The site considered here, on homogentisate 1,2-dioxygenase from Acidilobus, poses a mixed chemical problem. A binder must satisfy exposed backbone groups on a β-strand, cover the nonpolar side chains beside it, and accommodate nearby charges of both signs.

Target sequence: MGGTSPPLGGGQISQKASPFRAGRRSEVFYGQGISVEVSRRRQGLPFMHRNMDADELIIRVSGWAKWETETGNFEVRARDAILIPRGIAHRPAEVNDDYLAVELKVSSTKLMPRTS

Starting nanobody: QVQLVESGGGPVEAGGSLRLSCAASGRTSSLIVMAWFRQAPGKEREFLSVLYWESGDTSIADSVKGRFTMSRDPAKITVYLQMNGLKPEDTAVYYCAAQAGVYVGSTPRASVYNDWGQGTQVTVSS

Computed backbone of the complex, before any changes:
Amino acid sequence: MGGTSPPLGGGQISQKASPFRAGRRSEVFYGQGISVEVSRRRQGLPFMHRNMDADELIIRVSGWAKWETETGNFEVRARDAILIPRGIAHRPAEVNDDYLAVELKVSSTKLMPRTS
Amino acid sequence: QVQLVESGGGPVEAGGSLRLSCAASGRTSSLIVMAWFRQAPGKEREFLSVLYWESGDTSIADSVKGRFTMSRDPAKITVYLQMNGLKPEDTAVYYCAAQAGVYVGSTPRASVYNDWGQGTQVTVSS
């Protein structure tokens, strides 16, 4: 199954970079069909993109983001999550300086929300 | 996107029961959740219940737990709100809402829903 994430090998979870390093994105864990990144942003992105290979689950640690997607626009606050299935165009159109998120990209299965 | 039409509202005696329906149409293949809210005059919209379309799982607000239940008919792409033990304080316009395509996981918050019905009035007489 094609994807941009490193494949999971049994117990092959490694941390490539400190999750708090300055910069846009750091992959902190990877496995078969799963990657986990920590992202910081100071501004939104100017264009939408699609991930055709993986679902993106973005969990907000701090700050806020106004997401523009082809199915609607959503403000996502700290402790919220946004699930963007593969193929859906999206971008974080606006963010504040306090933006910090954990991003999961999952190609090994289809993520579905459940009751909380 | 997804069009939602509520029905089944009307006058009802205190202690009575009523079942609301919300039929979805349009791009329903991307439906993720459907929810019920209500709004009494001069009040904010109040979350009542959410149904996760793929699993059929539901969650219901504490304020109506034990009296209201949510269900679906997947063949009709319709959700229901069964309301029992109705009280005058349940008088409100009842709204159906949906998320399709993208899911935002703060489902009691009305602002995360981008498809809404026009509402159906429920009036509970004492």
């Amino acid at each position: 199954m094609g994807g941009t994430s490193p494949p999971l090998g049994g117990g092959q979870i490694s941390q490539k970079a400190s999750p708090f390093r300055a910069g846009r994105r750091s992959e902190v864990f990877y496995g078969q069909g799963i990657s986990v990144e920590v992202s910081r942003r100071r501004q939104g992105l100017p264009f939408m993109h699609r991930n055709m290979d993986a679902d993106e689950l973005i969990i907000r640690v701090s700050g806020w983001a106004k997401w523009e997607t082809e199915t609607g626009n959503f403000e996502v606050r700290a402790r919220d999550a946004i699930l963007i299935p593969r193929g859906i165009a999206h971008r974080p159109a606006e963010v504040n300086d306090d933006y910090l998120a954990v991003e999961l990209k999952v190609s090994s299965t289809k993520l579905m929300p459940r009751t909380s | 996107q997804v069009q939602l039409v509520e029905s089944g509202g009307g006058p009802v005696e205190a202690g009575g029961s009523l079942r609301l329906s919300c039929a979805a149409s349009g791009r329903t293949s991307s439906l993720i959740v459907m929810a019920w809210f209500r709004q009494a005059p001069g009040k904010e919209r109040e979350f009542l219940s959410v149904l996760y379309w793929e699993s059929g799982d539901t969650s219901i607000a504490d304020s109506v737990k034990g009296r209201f239940t949510m269900s679906r008919d997947p063949a009709k792409i319709t959700v229901y709100l069964q309301m029992n033990g109705l009280k005058p304080e349940d008088t409100a316009v009842y709204y159906c809402a949906a998320q399709a395509g993208v899911y935002v996981g703060s489902t009691p918050r009305a602002s995360v829903y981008n498809d809404w019905g026009q509402g159906t009035q429920v009036t509970v007489s004492s």

All structures and binding outcomes here are computed, not measured. Residues are numbered sequentially along each chain, without an antibody numbering scheme.

In the starting model, binder Tyr103 and Gly105 in CDR3 pair with the backbone of target Leu83 and Ala81, while CDR1 and CDR2 meet the target loop from Met112 to Thr115. Each mutant is built on and compared with the reference, the best design so far, initially this nanobody.

## Mutant 1

Tyrosine 103 to leucine and asparagine 114 to glutamine: predicted binding deteriorates versus the reference. Binder Tyr103 lies against target Leu83 and Pro113, while binder Asn114 touches target Phe74 and hydrogen-bonds to the Thr71 backbone. The mutant cannot be placed reliably, so which loss matters is unclear.

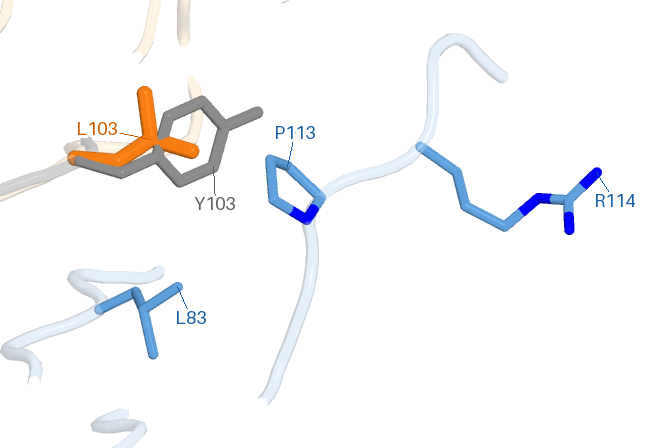
Tyrosine 103 to leucine, with the old side chain gray, the new one orange, and target Leu83, Pro113 and Arg114 blue. Here and below, any dashes link polar atoms that lie close in one sampled model; the text goes by what most predictions agree on, which may be fewer bonds.

## Mutant 2

With serine 106 to valine and arginine 109 to lysine, the nanobody is predicted to bind far more loosely. Binder Arg109 forms a salt bridge with target Asp80, which binder Ser106 grazes. No dependable pose emerges. Lysine keeps the charge, so arginine's geometry or serine's polarity may matter.

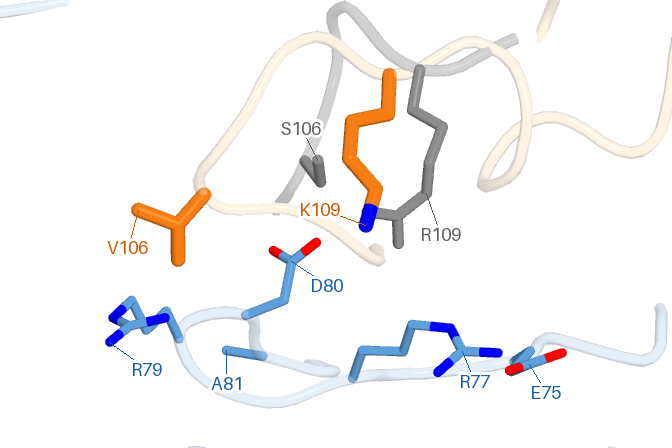
Arginine 109 to lysine and serine 106 to valine, near target Arg77 and Asp80.

## Mutant 3

With tyrosine 103 to methionine and asparagine 114 to lysine, the modelled hold on the target loosens. Binder Met103 keeps the backbone bond to target Leu83 and contact with Pro113, but loses the packing against Leu83. Binder Lys114 bonds to the backbone of target Asn73 instead of Thr71, and binder Ser106 gains a backbone bond to target Asp80. Flexible methionine may cover this surface less well than a ring.

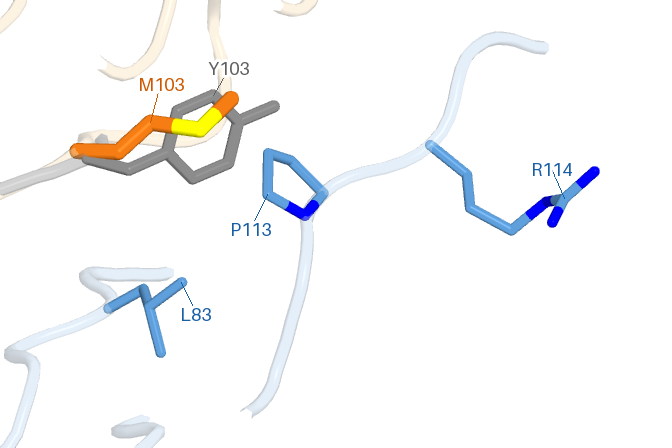
Tyrosine 103 to methionine, beside target Leu83, Pro113 and Arg114.

## Mutant 4

Aspartate 57 to serine and arginine 109 to leucine are expected to leave the binder far less able to bind. These mutations remove the salt-bridge partners of target Arg114 and Asp80, respectively. That is a plausible cause, although the new contacts are uncertain.

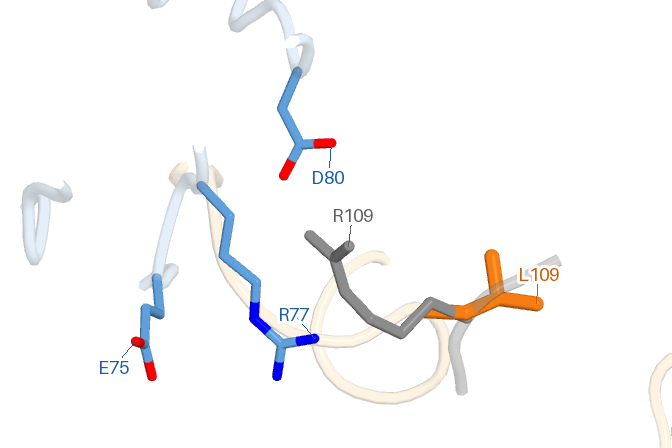
Arginine 109 to leucine, overlaid on the reference pose near target Arg77 and Asp80.

## Mutant 5

Were the binder to take on serine 59 to leucine and tyrosine 103 to asparagine, the predicted result would be a large loss of binding. Binder Ser59 only brushes target Thr115, whereas binder Tyr103 covers nonpolar surface that a small amide probably suits poorly. Without a trustworthy pose, this remains an inference.

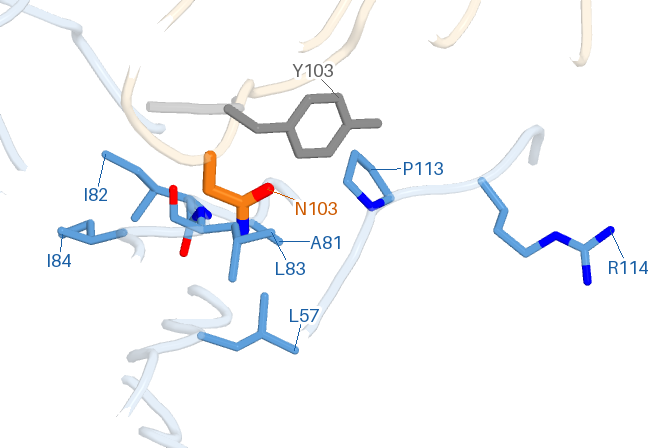
Tyrosine 103 to asparagine, overlaid on the reference pose beside target Leu83 and Pro113.

## Mutant 6

Computed binding, given tyrosine 52 to histidine and tyrosine 103 to proline, drops sharply. Binder Tyr52 rests on target Pro113, Arg114 and Thr115. The mutant's placement is unresolved, but proline lacks both an aromatic ring and an amide hydrogen, and could disrupt pairing with target Leu83.

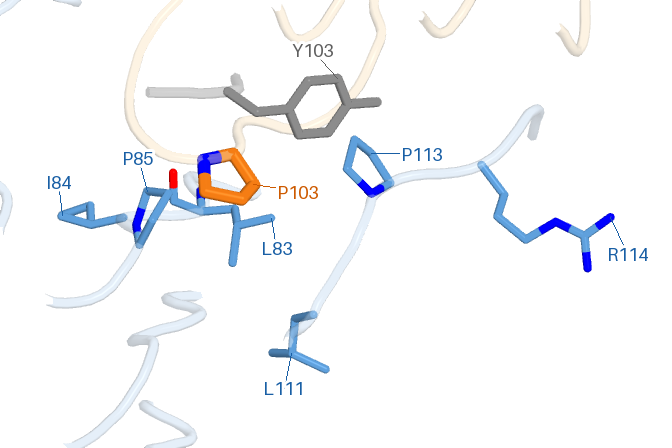
Tyrosine 103 to proline, overlaid on the reference pose near target Leu83, Pro85 and Pro113.

## Mutant 7

Glycine 101 to isoleucine and valine 104 to methionine: predicted binding deteriorates greatly. Binder Gly101 skims target Thr71, Pro85 and Ile88, and binder Val104 sits against target Phe74, Val76 and Ile82. Either larger side chain might fit badly, though no reliable model shows how.

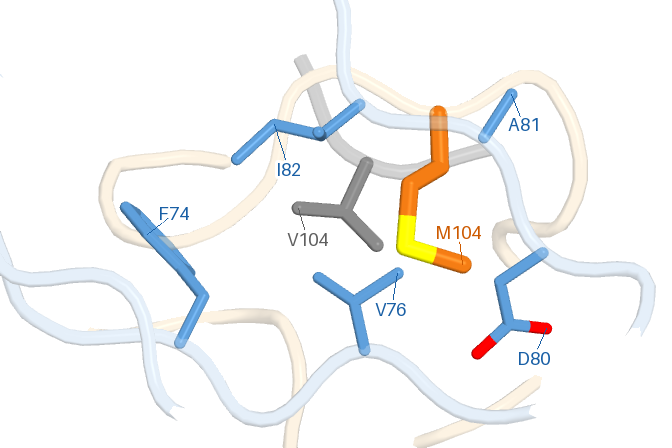
Valine 104 to methionine, overlaid on the reference pose by target Phe74, Val76 and Ile82.

## Mutant 8

With aspartate 57 to serine and arginine 109 to tyrosine, the nanobody is expected to bind much more loosely. As in mutant 4, both salt-bridging side chains are gone and the pose is uncertain. An aromatic residue at binder position 109 apparently offers no rescue.

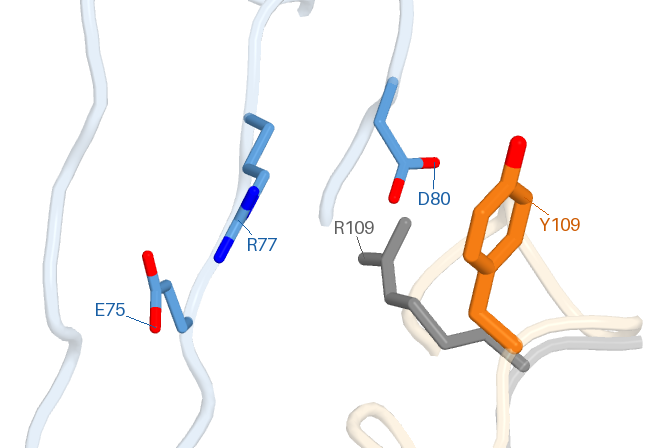
Arginine 109 to tyrosine, near target Glu75, Arg77 and Asp80.

## Mutant 9

With valine 102 to glycine and glycine 105 to alanine, the predicted hold loosens. Binder Val102 nestles among target Thr69, Phe74, Ile82 and Ile84, whereas glycine makes only glancing contacts. Binder Ala105 preserves the backbone bond to target Ala81. Binder Gln99, Gly101 and Val104 gain contacts and Asn114 loses its hydrogen bond, a rearrangement that seemingly cannot replace the valine.

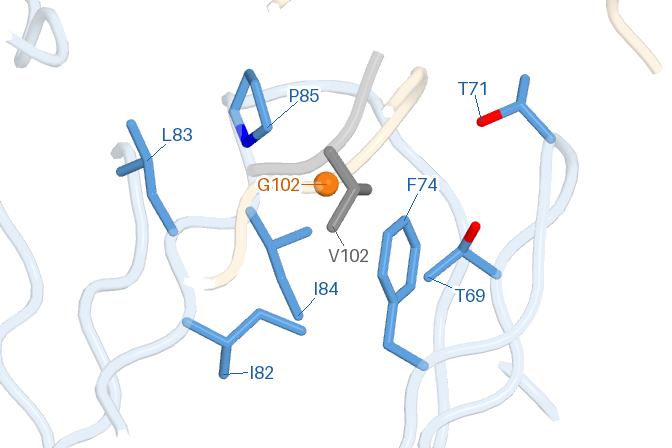
Valine 102 to glycine, among target Thr69, Phe74, Ile82 and Ile84.

## Mutant 10

Valine 102 to serine and valine 104 to tryptophan are predicted to leave the binder much less able to bind. Both valines contact target Phe74 and Ile82. Serine may be too polar there and tryptophan too bulky, but the complex cannot be modelled with confidence.

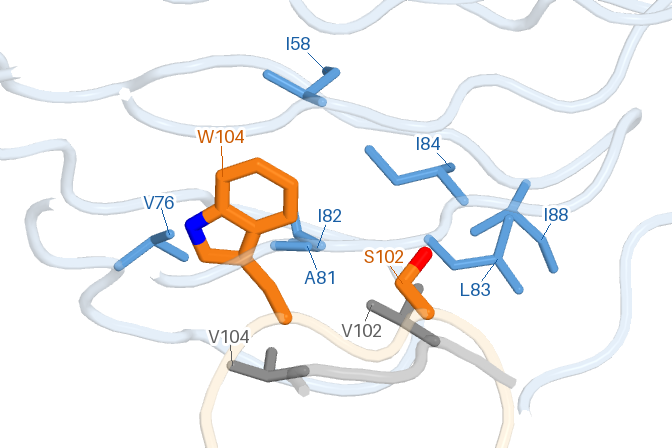
Valine 102 to serine and valine 104 to tryptophan, overlaid on the reference pose near target Val76, Ile82 and Ile84.

## Mutant 11

Were the binder to take on tyrosine 52 to asparagine and tyrosine 103 to histidine, a large loss of binding would be expected. Both tyrosines lean on target Pro113. Smaller polar replacements probably cover it poorly, although their positions are undetermined.

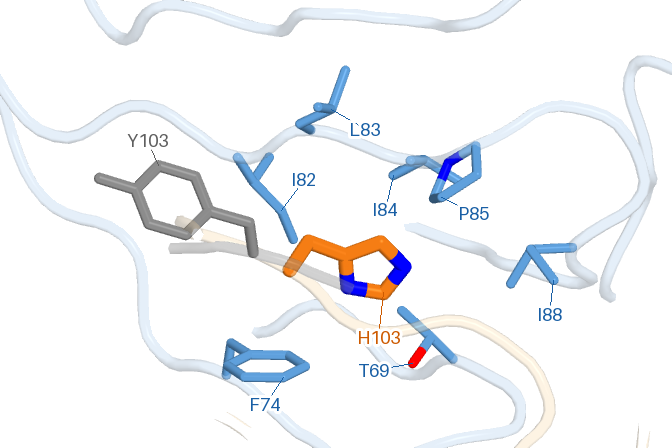
Tyrosine 103 to histidine, with target Phe74, Ile82, Leu83 and Ile84.

## Mutant 12

Computed binding, given valine 104 to isoleucine and glycine 105 to leucine, rises. Binder Ile104 retains contact with target Phe74 and Ile82, though not Val76. Binder Leu105 keeps the backbone bond to target Ala81 and now packs against that residue too. Added nonpolar contact with intact strand pairing may explain the gain, but neither mutation is tested alone. This mutant replaces the starting design as the reference.

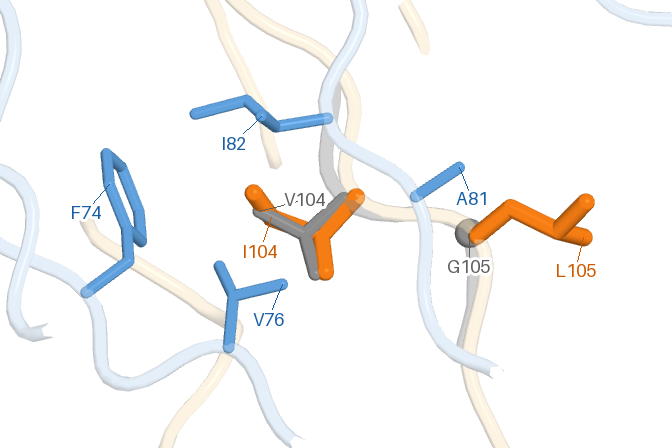
Valine 104 to isoleucine and glycine 105 to leucine, with target Phe74, Val76, Ala81 and Ile82.

## Mutant 13

Tyrosine 103 to phenylalanine and proline 108 to arginine: predicted binding improves over the reference. Binder Phe103 keeps tyrosine's contacts with target Leu83 and Pro113, suggesting that the hydroxyl is dispensable. Binder position 108 has no persistent target contact before or after. Elsewhere, binder Ser106 gains hydrogen bonds to target Asp80, and binder Asp57 regains the salt bridge to target Arg114 seen at the start. Removing proline might let the loop settle differently, but credit cannot be divided. Both mutations enter the reference.

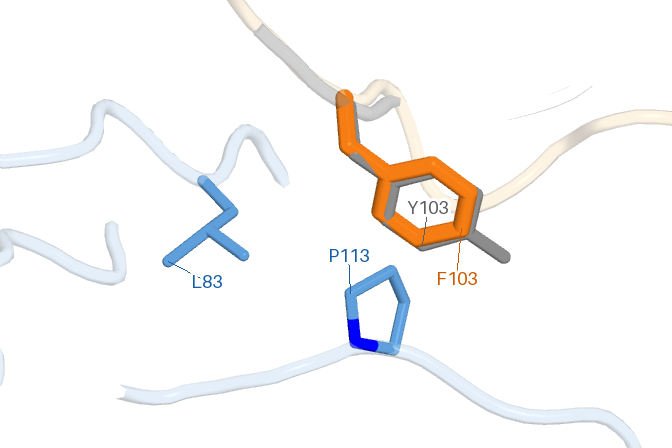
Tyrosine 103 to phenylalanine, beside target Leu83 and Pro113.

## Mutant 14

With phenylalanine 103 to aspartate and serine 111 to threonine, the nanobody is predicted to bind far more loosely. Binder Ser111 has only marginal contact with target Phe74. No convincing pose results, but exchanging a ring for a charge beside target Leu83 and Pro113 is probably costly.

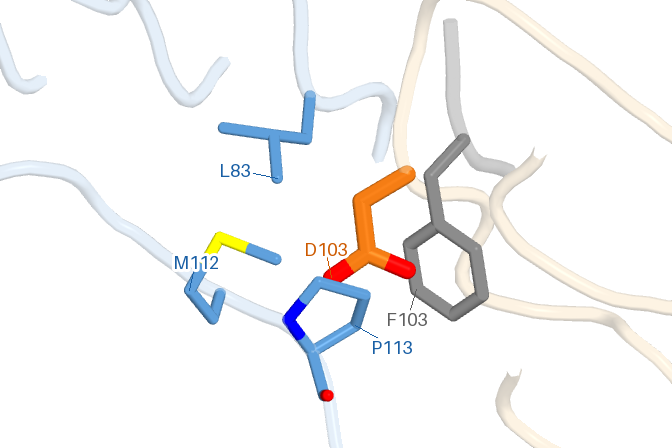
Phenylalanine 103 to aspartate, overlaid on the reference pose near target Leu83, Met112 and Pro113.

## Mutant 15

With valine 102 to phenylalanine and arginine 109 to histidine, the modelled hold loosens greatly. Binder Phe102 keeps target Phe74 but loses Thr69, Ile82 and Ile84, suggesting that the ring cannot occupy valine's niche. Binder His109 makes no lasting contact, and the salt bridge to target Asp80 disappears.

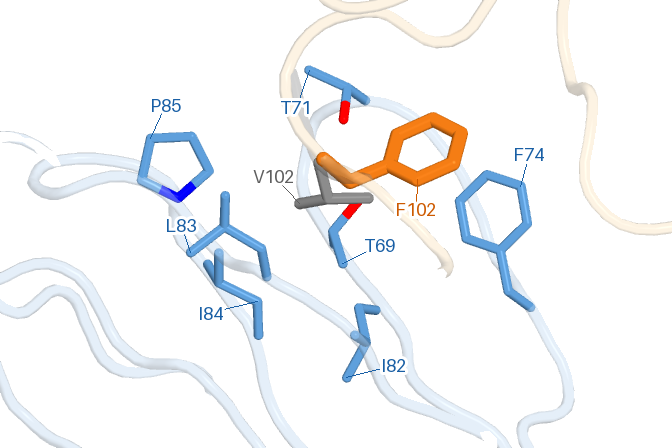
Valine 102 to phenylalanine, with target Thr69, Phe74, Ile82 and Ile84.

## Mutant 16

Glycine 101 to lysine and serine 111 to tyrosine are expected to leave the binder far less able to bind. Binder Lys101 reaches target Thr71 and Ile88, and binder Tyr111 meets target Arg77. However, binder Ala100 loses its backbone bond to target Thr71, and binder Val102 loses target Ile84. The added bulk may displace the loop from more valuable contacts.

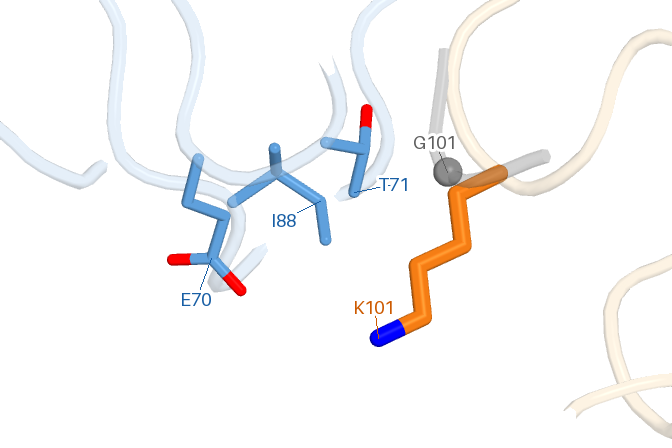
Glycine 101 to lysine, near target Glu70, Thr71 and Ile88.

## What the predictions favor

The best design is mutant 13, carrying tyrosine 103 to phenylalanine, valine 104 to isoleucine, glycine 105 to leucine and proline 108 to arginine. Its predicted binding is far better than that of the starting nanobody, with moderate confidence in the modelled interface.

Final sequence: QVQLVESGGGPVEAGGSLRLSCAASGRTSSLIVMAWFRQAPGKEREFLSVLYWESGDTSIADSVKGRFTMSRDPAKITVYLQMNGLKPEDTAVYYCAAQAGVFILSTRRASVYNDWGQGTQVTVSS

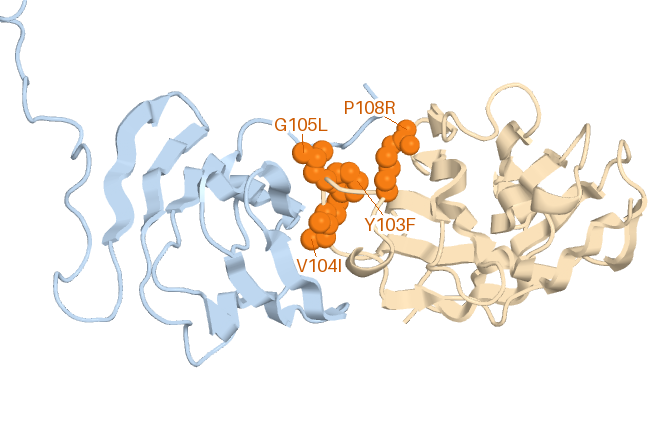
The whole final complex, with the target pale blue, the binder pale orange and the mutated side chains as orange spheres.

Because mutations come in pairs, preferences at single positions are inferred. The predictions favor a CDR3 whose backbone pairs with target Leu83 and Ala81 through binder positions 103 and 105. Its preferred side chains are a compact valine at 102, a phenyl ring at 103, a β-branched nonpolar residue at 104 and leucine at 105. Around this core, they favor binder Tyr52 against target Pro113, binder Asp57 opposite target Arg114, and binder Ser106 and Arg109 engaging target Asp80. They disfavor bulk at binder position 101, shrinking or enlarging 102, replacing the six-membered ring at 103, methionine or tryptophan at 104, and removing the salt bridges.